Mutating a nanobody against a BolA family transcriptional regulator

The target, a BolA family transcriptional regulator: MLEKKRIEEILNISFAPSFLQVIDNSKDHEGHVGVKGNHGETHFYIKMNSDLFKQLNKVQMHQKVYTVLKEEFDRGLHAVQLDLN

The starting nanobody, numbered sequentially along its chain: QVQLQESGGGLVQAGGSLRLSCAASGRTDSLYSMGWFRQAPGKEREFVAAITLSSGITNYADSVKGRFTISRDNAKNTVYLQMNSLKPEDTAVYYCAAAEFEGGVDPDIYWGQGTQVTVSS

Modelled complex:
Amino acid sequence: MLEKKRIEEILNISFAPSFLQVIDNSKDHEGHVGVKGNHGETHFYIKMNSDLFKQLNKVQMHQKVYTVLKEEFDRGLHAVQLDLN
Amino acid sequence: QVQLQESGGGLVQAGGSLRLSCAASGRTDSLYSMGWFRQAPGKEREFVAAITLSSGITNYADSVKGRFTISRDNAKNTVYLQMNSLKPEDTAVYYCAAAEFEGGVDPDIYWGQGTQVTVSS
């Protein structure tokens, strides 16, 4: 299941962003080294510009994104690094 | 809980126009955004356009900016995609999508069944 693609679809439909970049920074794809667990974290970087953020402070912006991605966190998304404007 | 029904697809010559409709039914009062994605044969589904239902903010994929316009009729729980200056590369199945946020129990995105758009040269 492509978590990155689900995240992109959710953010595009939810925030109508003028810019969106989603990067999978999880270390689980560095190679086929076998069963060595990486650091056990699904980690994404998200840069997003949206007019929905124009009147919000950074805490409010982060809260909206976490709320929108709640199902992904319930599915096992561990961490996101957000760059919201 | 929410059903999306697309209509308006068809065959059109390059340079022509089509207007797609998507009617939402069921528990629509929790929807906050609707939009369109498309999928050409052998390709991944890609974003086309979205509109927020309360504020009317729109966004478009770069490939359709200036040619496509998304709009909403709130009274009918319907969104429209006006597609002008169509090109053969716009050929795809177009899917309506809707975002619901109410507490994280249901799917993040509802999808319609799709409507075929074919643009001939």

All structures here, and all gains or losses in binding, are computed rather than measured.

1. Does the binder lose or gain affinity with tyrosine 32 to aspartate and serine 33 to proline, both in CDR1? Prediction: It gains affinity, and both mutations carry forward. Tyr32 and Ser33 hydrogen-bond to the target's Ser14 and Ile13 backbone, respectively. In their place, Asp32 touches target Leu52, while Pro33 nestles against Ile13, Ser14, Phe15, Ala16 and Leu52. The ring's broad packing may outweigh the lost bonds, though neither mutation is tested alone.

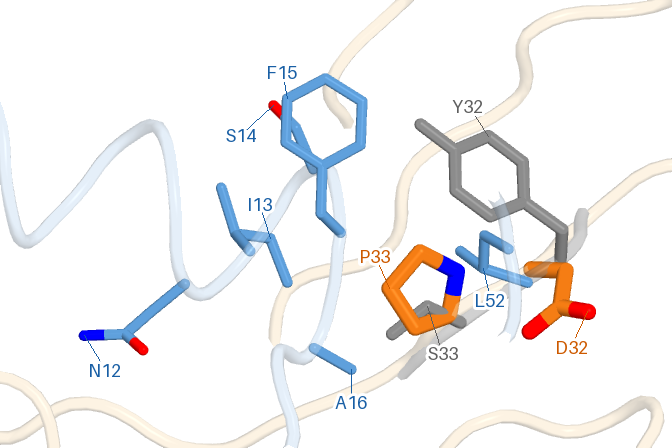
Tyrosine 32 to aspartate and serine 33 to proline near target Ile13, Ser14 and Leu52, with old side chains gray, new ones orange and target residues blue. Dashes in these pictures mark polar contacts in a single prediction; the description keeps to bonds found in a majority of the models.

2. True or false: alanine 98 to valine with phenylalanine 101 to tyrosine, in CDR3, costs some binding? Prediction: False; binding is about the same, and the best design so far stands. Either residue at 98 only grazes target Ile13. Tyr101 trades packing against target Ser14, Phe15, Lys64 and Val68 for a hydrogen bond to the Ser14 backbone, perhaps an even exchange.

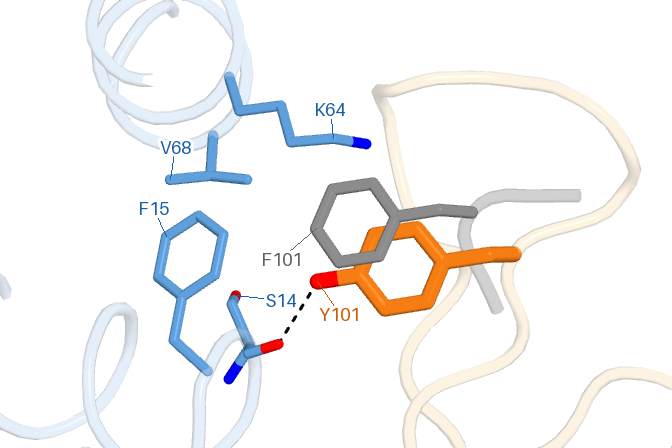
Phenylalanine 101 to tyrosine beside target Ser14, Phe15, Lys64 and Val68.

3. Is binding impaired by serine 55 to threonine in CDR2? Prediction: Yes, impaired, so serine stays. Both hydroxyl-bearing residues hydrogen-bond to target Asp51, and threonine adds packing against it. These contacts do not explain the loss.

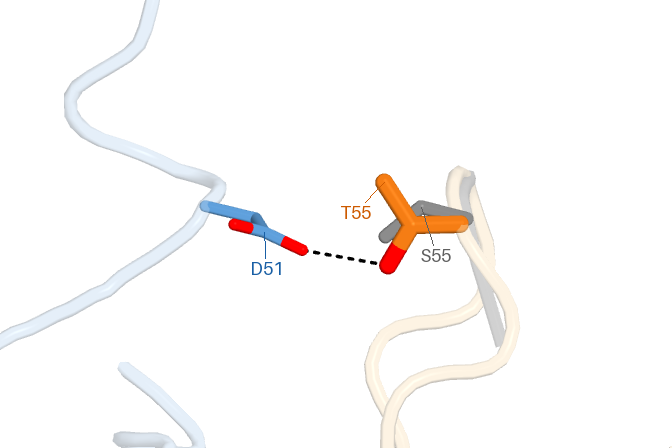
Serine 55 to threonine beside target Asp51.

4. Which direction does binding move with serine 55 to lysine? Prediction: Downward, and the candidate is dropped. Lysine could in principle pair with target Asp51, serine's hydrogen-bond partner, but no reliable binding arrangement emerges. A long, flexible side chain may suit this spot poorly.

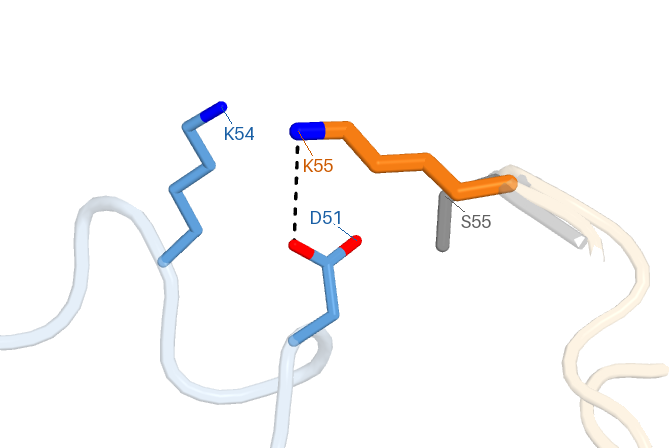
Serine 55 to lysine near target Asp51 and Lys54.

5. Does alanine 50 to glutamate, in CDR2, lose or gain affinity relative to the best design so far? Prediction: It loses a great deal and is discarded. Ala50 rests against target Ala16, whereas the glutamate candidate cannot be placed with confidence. This nonpolar contact probably has little room for a larger, charged group.

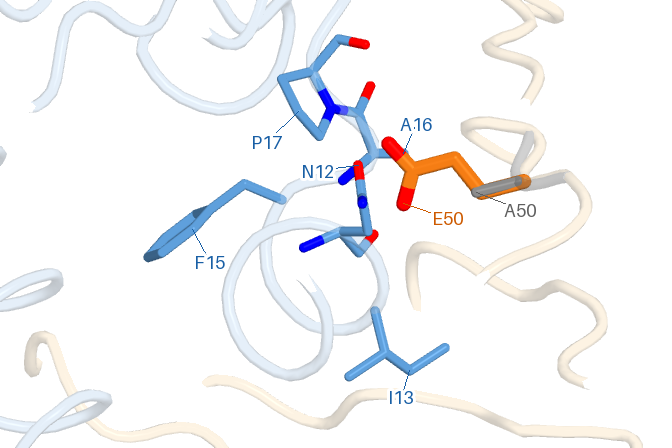
Alanine 50 to glutamate, overlaid on the earlier pose near target Ile13, Ala16 and Pro17.

6. True or false: proline 33 to glutamate in CDR1, with valine 105 to alanine in CDR3, costs binding? Prediction: True, much is lost, and neither is kept. Pro33 covers target Ile13 through Ala16 and Leu52, while Val105 leans on target Gln63 and Lys64. The candidate's placement is uncertain. Burying a charge, trimming a hydrophobic contact or both could be responsible.

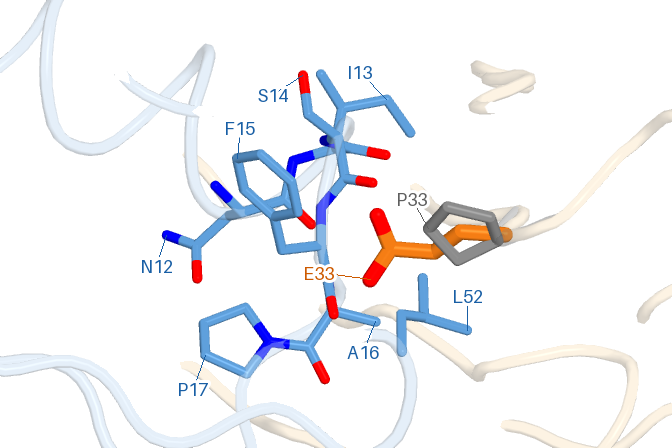
Proline 33 to glutamate, overlaid on the earlier pose near target Ile13, Phe15 and Leu52.

7. Is binding impaired by isoleucine 57 to threonine and threonine 58 to serine, in CDR2? Prediction: Not at all; it is enhanced, and both carry forward. Ile57 merely lies against target Asp51, whereas Thr57 hydrogen-bonds to it. Position 58 makes no lasting contact either way. A hydroxyl plausibly suits the carboxylate better than a hydrocarbon does, although the mutations' effects are not separated.

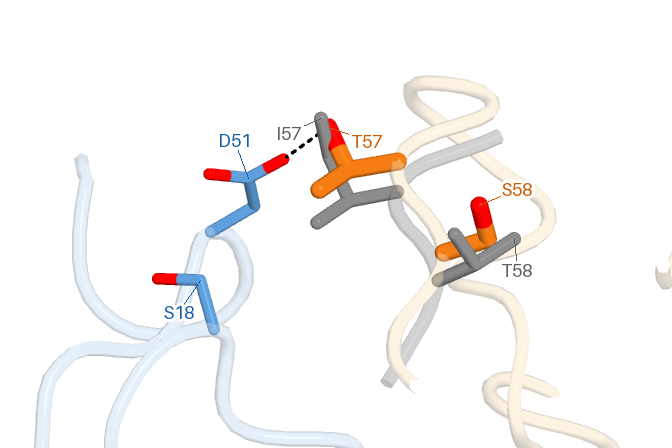
Isoleucine 57 to threonine and threonine 58 to serine, with target Ser18 and Asp51.

8. Which way does binding move with aspartate 32 to leucine in CDR1? Prediction: Sharply downward, so aspartate stays. Asp32 touches target Leu52, but leucine, although more hydrophobic, finds no stable partner. The neighboring Pro33 also loses target Phe15, Ala16 and Leu52, suggesting that position 32 helps seat the loop.

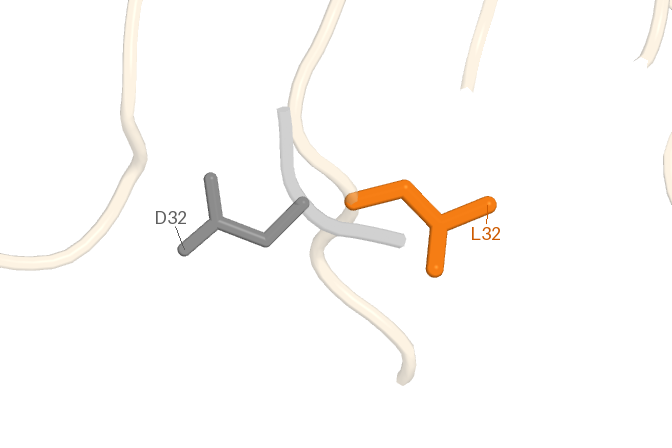
Aspartate 32 to leucine, with no target residue near enough to draw.

9. Is affinity lost or gained with threonine 52 to leucine in CDR2 and isoleucine 109 to lysine in CDR3? Prediction: It is lost, and both are dropped. The new leucine keeps threonine's contact with target Leu52 and adds Ala16 and Asp51, but binder Asp32 and Pro33 lose their hold on that same Leu52. Lys109 retains target Ile13 and gives up Ile10. Crowding of CDR1, or a charge beside nonpolar residues, may be the cost.

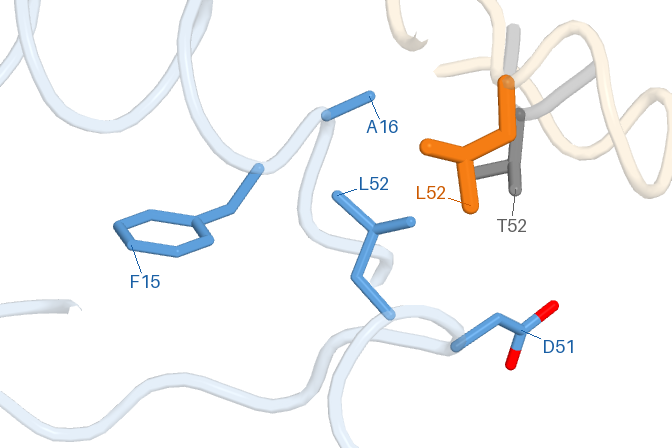
Threonine 52 to leucine among target Phe15, Ala16, Asp51 and Leu52.

10. True or false: serine 55 to arginine in CDR2, with glycine 104 to arginine in CDR3, costs binding? Prediction: True, binding is lost, and neither is kept. Arg55 replaces serine's hydrogen bond to target Asp51 with a salt bridge, but approaches the target's positive Lys54. Arg104 only brushes target Gln60 and Lys64, losing glycine's backbone hydrogen bond to the latter. Repulsion and lost bonding may outweigh the new ion pair.

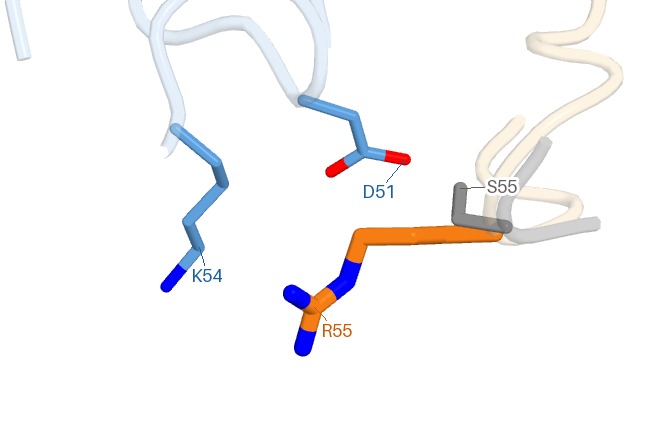
Serine 55 to arginine beside target Asp51 and Lys54.

11. Is binding impaired by alanine 99 to valine and proline 107 to phenylalanine, in CDR3? Prediction: No, it is enhanced, and this becomes the best design so far. Val99 presses on target Ile13 and Ser14, which alanine scarcely reaches. Phe107 extends proline's contact with target Val68 to Ser14 and Thr67. Together, the larger hydrophobic groups seem to fill space between target helices, outweighing the loss of binder Arg45's salt bridge to target Glu9.

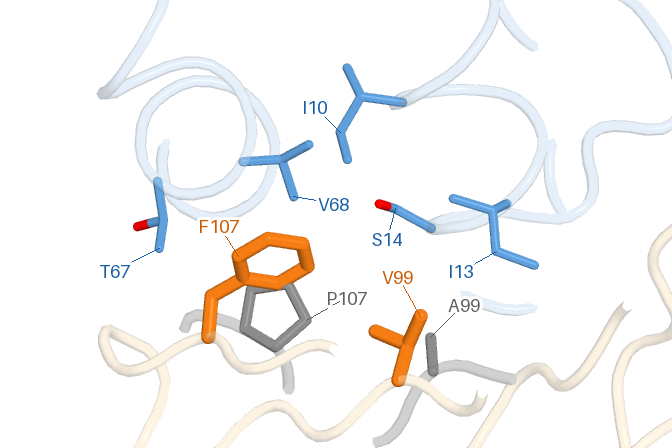
Alanine 99 to valine and proline 107 to phenylalanine, with target Ile13, Ser14, Thr67 and Val68.

12. Which direction does binding move with phenylalanine 101 to glutamine in CDR3? Prediction: Downward, so phenylalanine stays. Packing against target Phe15, Lys64 and Val68 gives way to a hydrogen bond with Lys64, and binder Val99 and Phe107 lose touch with target Ser14. Since the earlier tyrosine candidate holds level, an aromatic ring may be what matters.

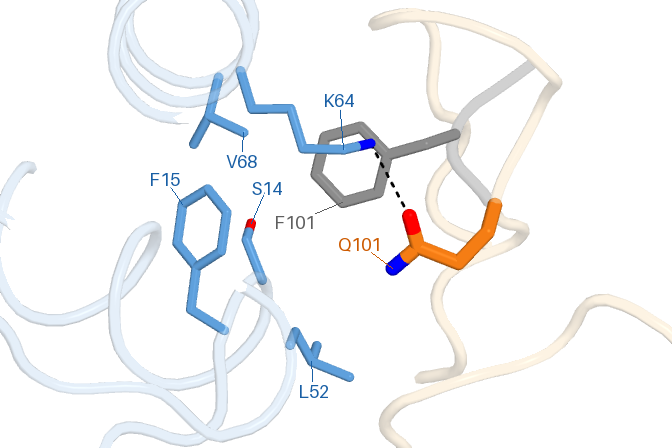
Phenylalanine 101 to glutamine near target Phe15, Lys64 and Val68.

13. Does the binder lose or gain affinity with glycine 104 to leucine in CDR3? Prediction: It gains, and leucine carries forward. In the best design so far, Gly104 has no persistent target contact. Leu104 lies along target Gln60 and Gln63, and its backbone hydrogen-bonds to Thr67. Glutamines offer packing surface despite their polar tips, which probably helps anchor the loop.

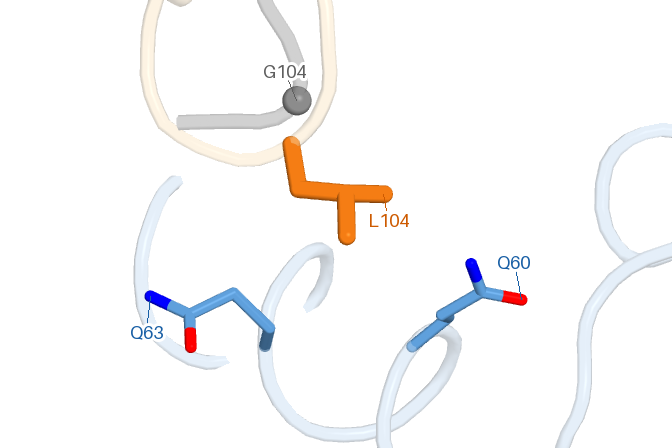
Glycine 104 to leucine beside target Gln60 and Gln63.

14. True or false: proline 33 to glycine in CDR1, with threonine 57 to tryptophan in CDR2, costs binding? Prediction: True, the loss is large, and both are rejected. Glycine surrenders proline's packing against target Ser14, Phe15, Ala16 and Leu52. Trp57 still touches target Ser18, but hydrogen-bonds to the Ala16 backbone instead of Asp51. An emptier, looser CDR1 and added bulk in CDR2 could each contribute.

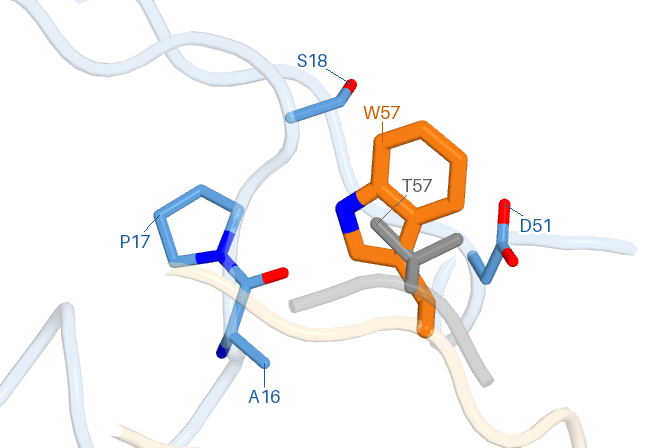
Threonine 57 to tryptophan near target Ala16, Ser18 and Asp51.

15. Is binding impaired by phenylalanine 101 to alanine and leucine 104 to phenylalanine, in CDR3? Prediction: Yes, and the candidate is set aside. Phe104 keeps leucine's contacts and adds target Leu56 and Lys64, but Ala101 no longer reaches target Phe15, Lys64 or Val68. The extra packing at 104 apparently cannot replace the ring at 101.

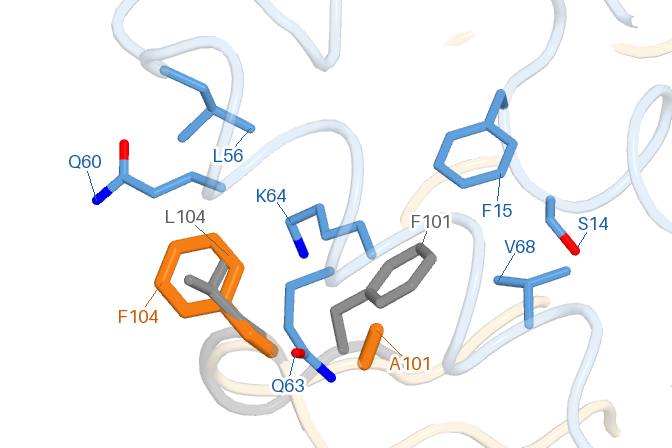
Phenylalanine 101 to alanine and leucine 104 to phenylalanine, with target Phe15, Leu56, Lys64 and Val68.

16. Which way does binding move with threonine 57 to asparagine in CDR2 and valine 99 to proline in CDR3? Prediction: Downward, so neither is kept. Asn57 preserves the hydrogen bond to target Asp51 but loses Ser18, while Pro99 touches target Ile13 and Ser14 as valine does. The contacts explain little, though proline might strain the backbone.

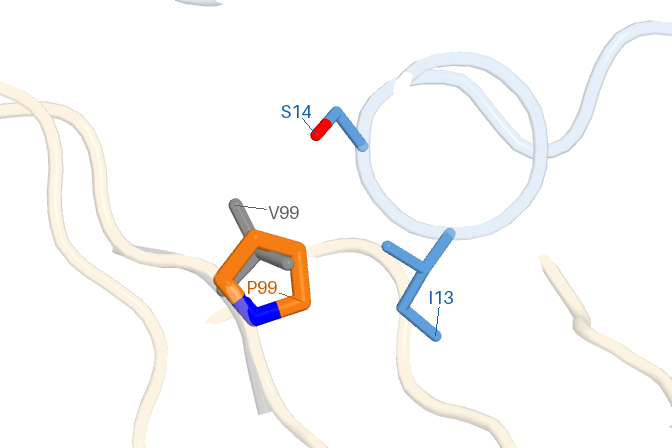
Valine 99 to proline beside target Ile13 and Ser14.

17. Is affinity lost or gained with asparagine 59 to valine in CDR2? Prediction: It is gained, and valine is kept. Asn59 hydrogen-bonds to target Asn12 and touches Ala16 and Pro17, whereas Val59 retains only Ala16. The contacts alone do not explain the gain, but valine may be easier to bury than a polar amide.

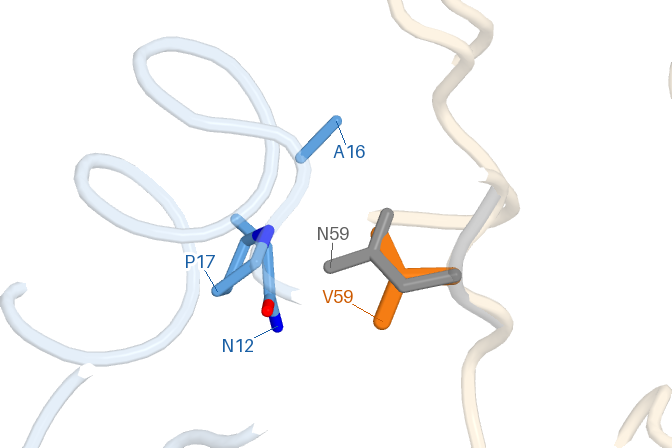
Asparagine 59 to valine near target Asn12, Ala16 and Pro17.

Candidate 17 is the best overall, with a confidently modelled interface and far better predicted binding than the start: QVQLQESGGGLVQAGGSLRLSCAASGRTDSLDPMGWFRQAPGKEREFVAAITLSSGTSVYADSVKGRFTISRDNAKNTVYLQMNSLKPEDTAVYYCAAVEFEGLVDFDIYWGQGTQVTVSS

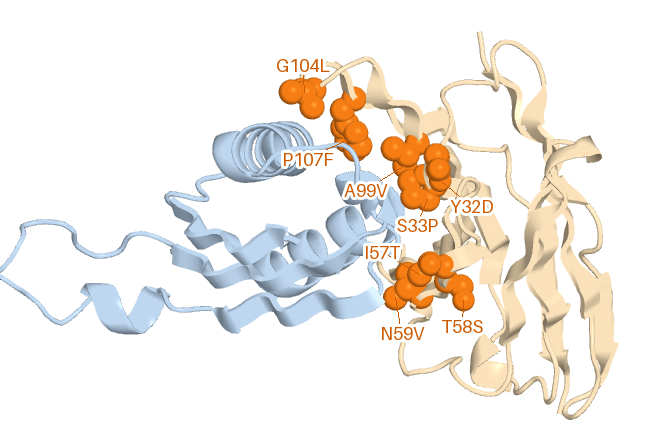
The final complex, with the target pale blue, the binder pale orange and side chains that differ from the start as orange spheres.

What does this target want from a binder? The predictions favor hydrophobic cover over the target's Ile13 through Ala16, Leu52 and Val68. The binder supplies it with a rigid Pro33, a small Ala50, compact valines at 59 and 99, and aromatic rings at 101 and 107, supported by framework Phe37 and Phe47. Its Leu104 extends the interface to target Gln60 and Gln63. Target Asp51 appears best met by short hydroxyl side chains, the binder's Ser55 and Thr57, while binder position 32 does much better with aspartate than leucine.

The predictions disfavor enlarging binder position 55, even with a complementary charge, and bringing charges onto the nonpolar patch. They also go against candidates that remove the binder's ring at 33 or 101.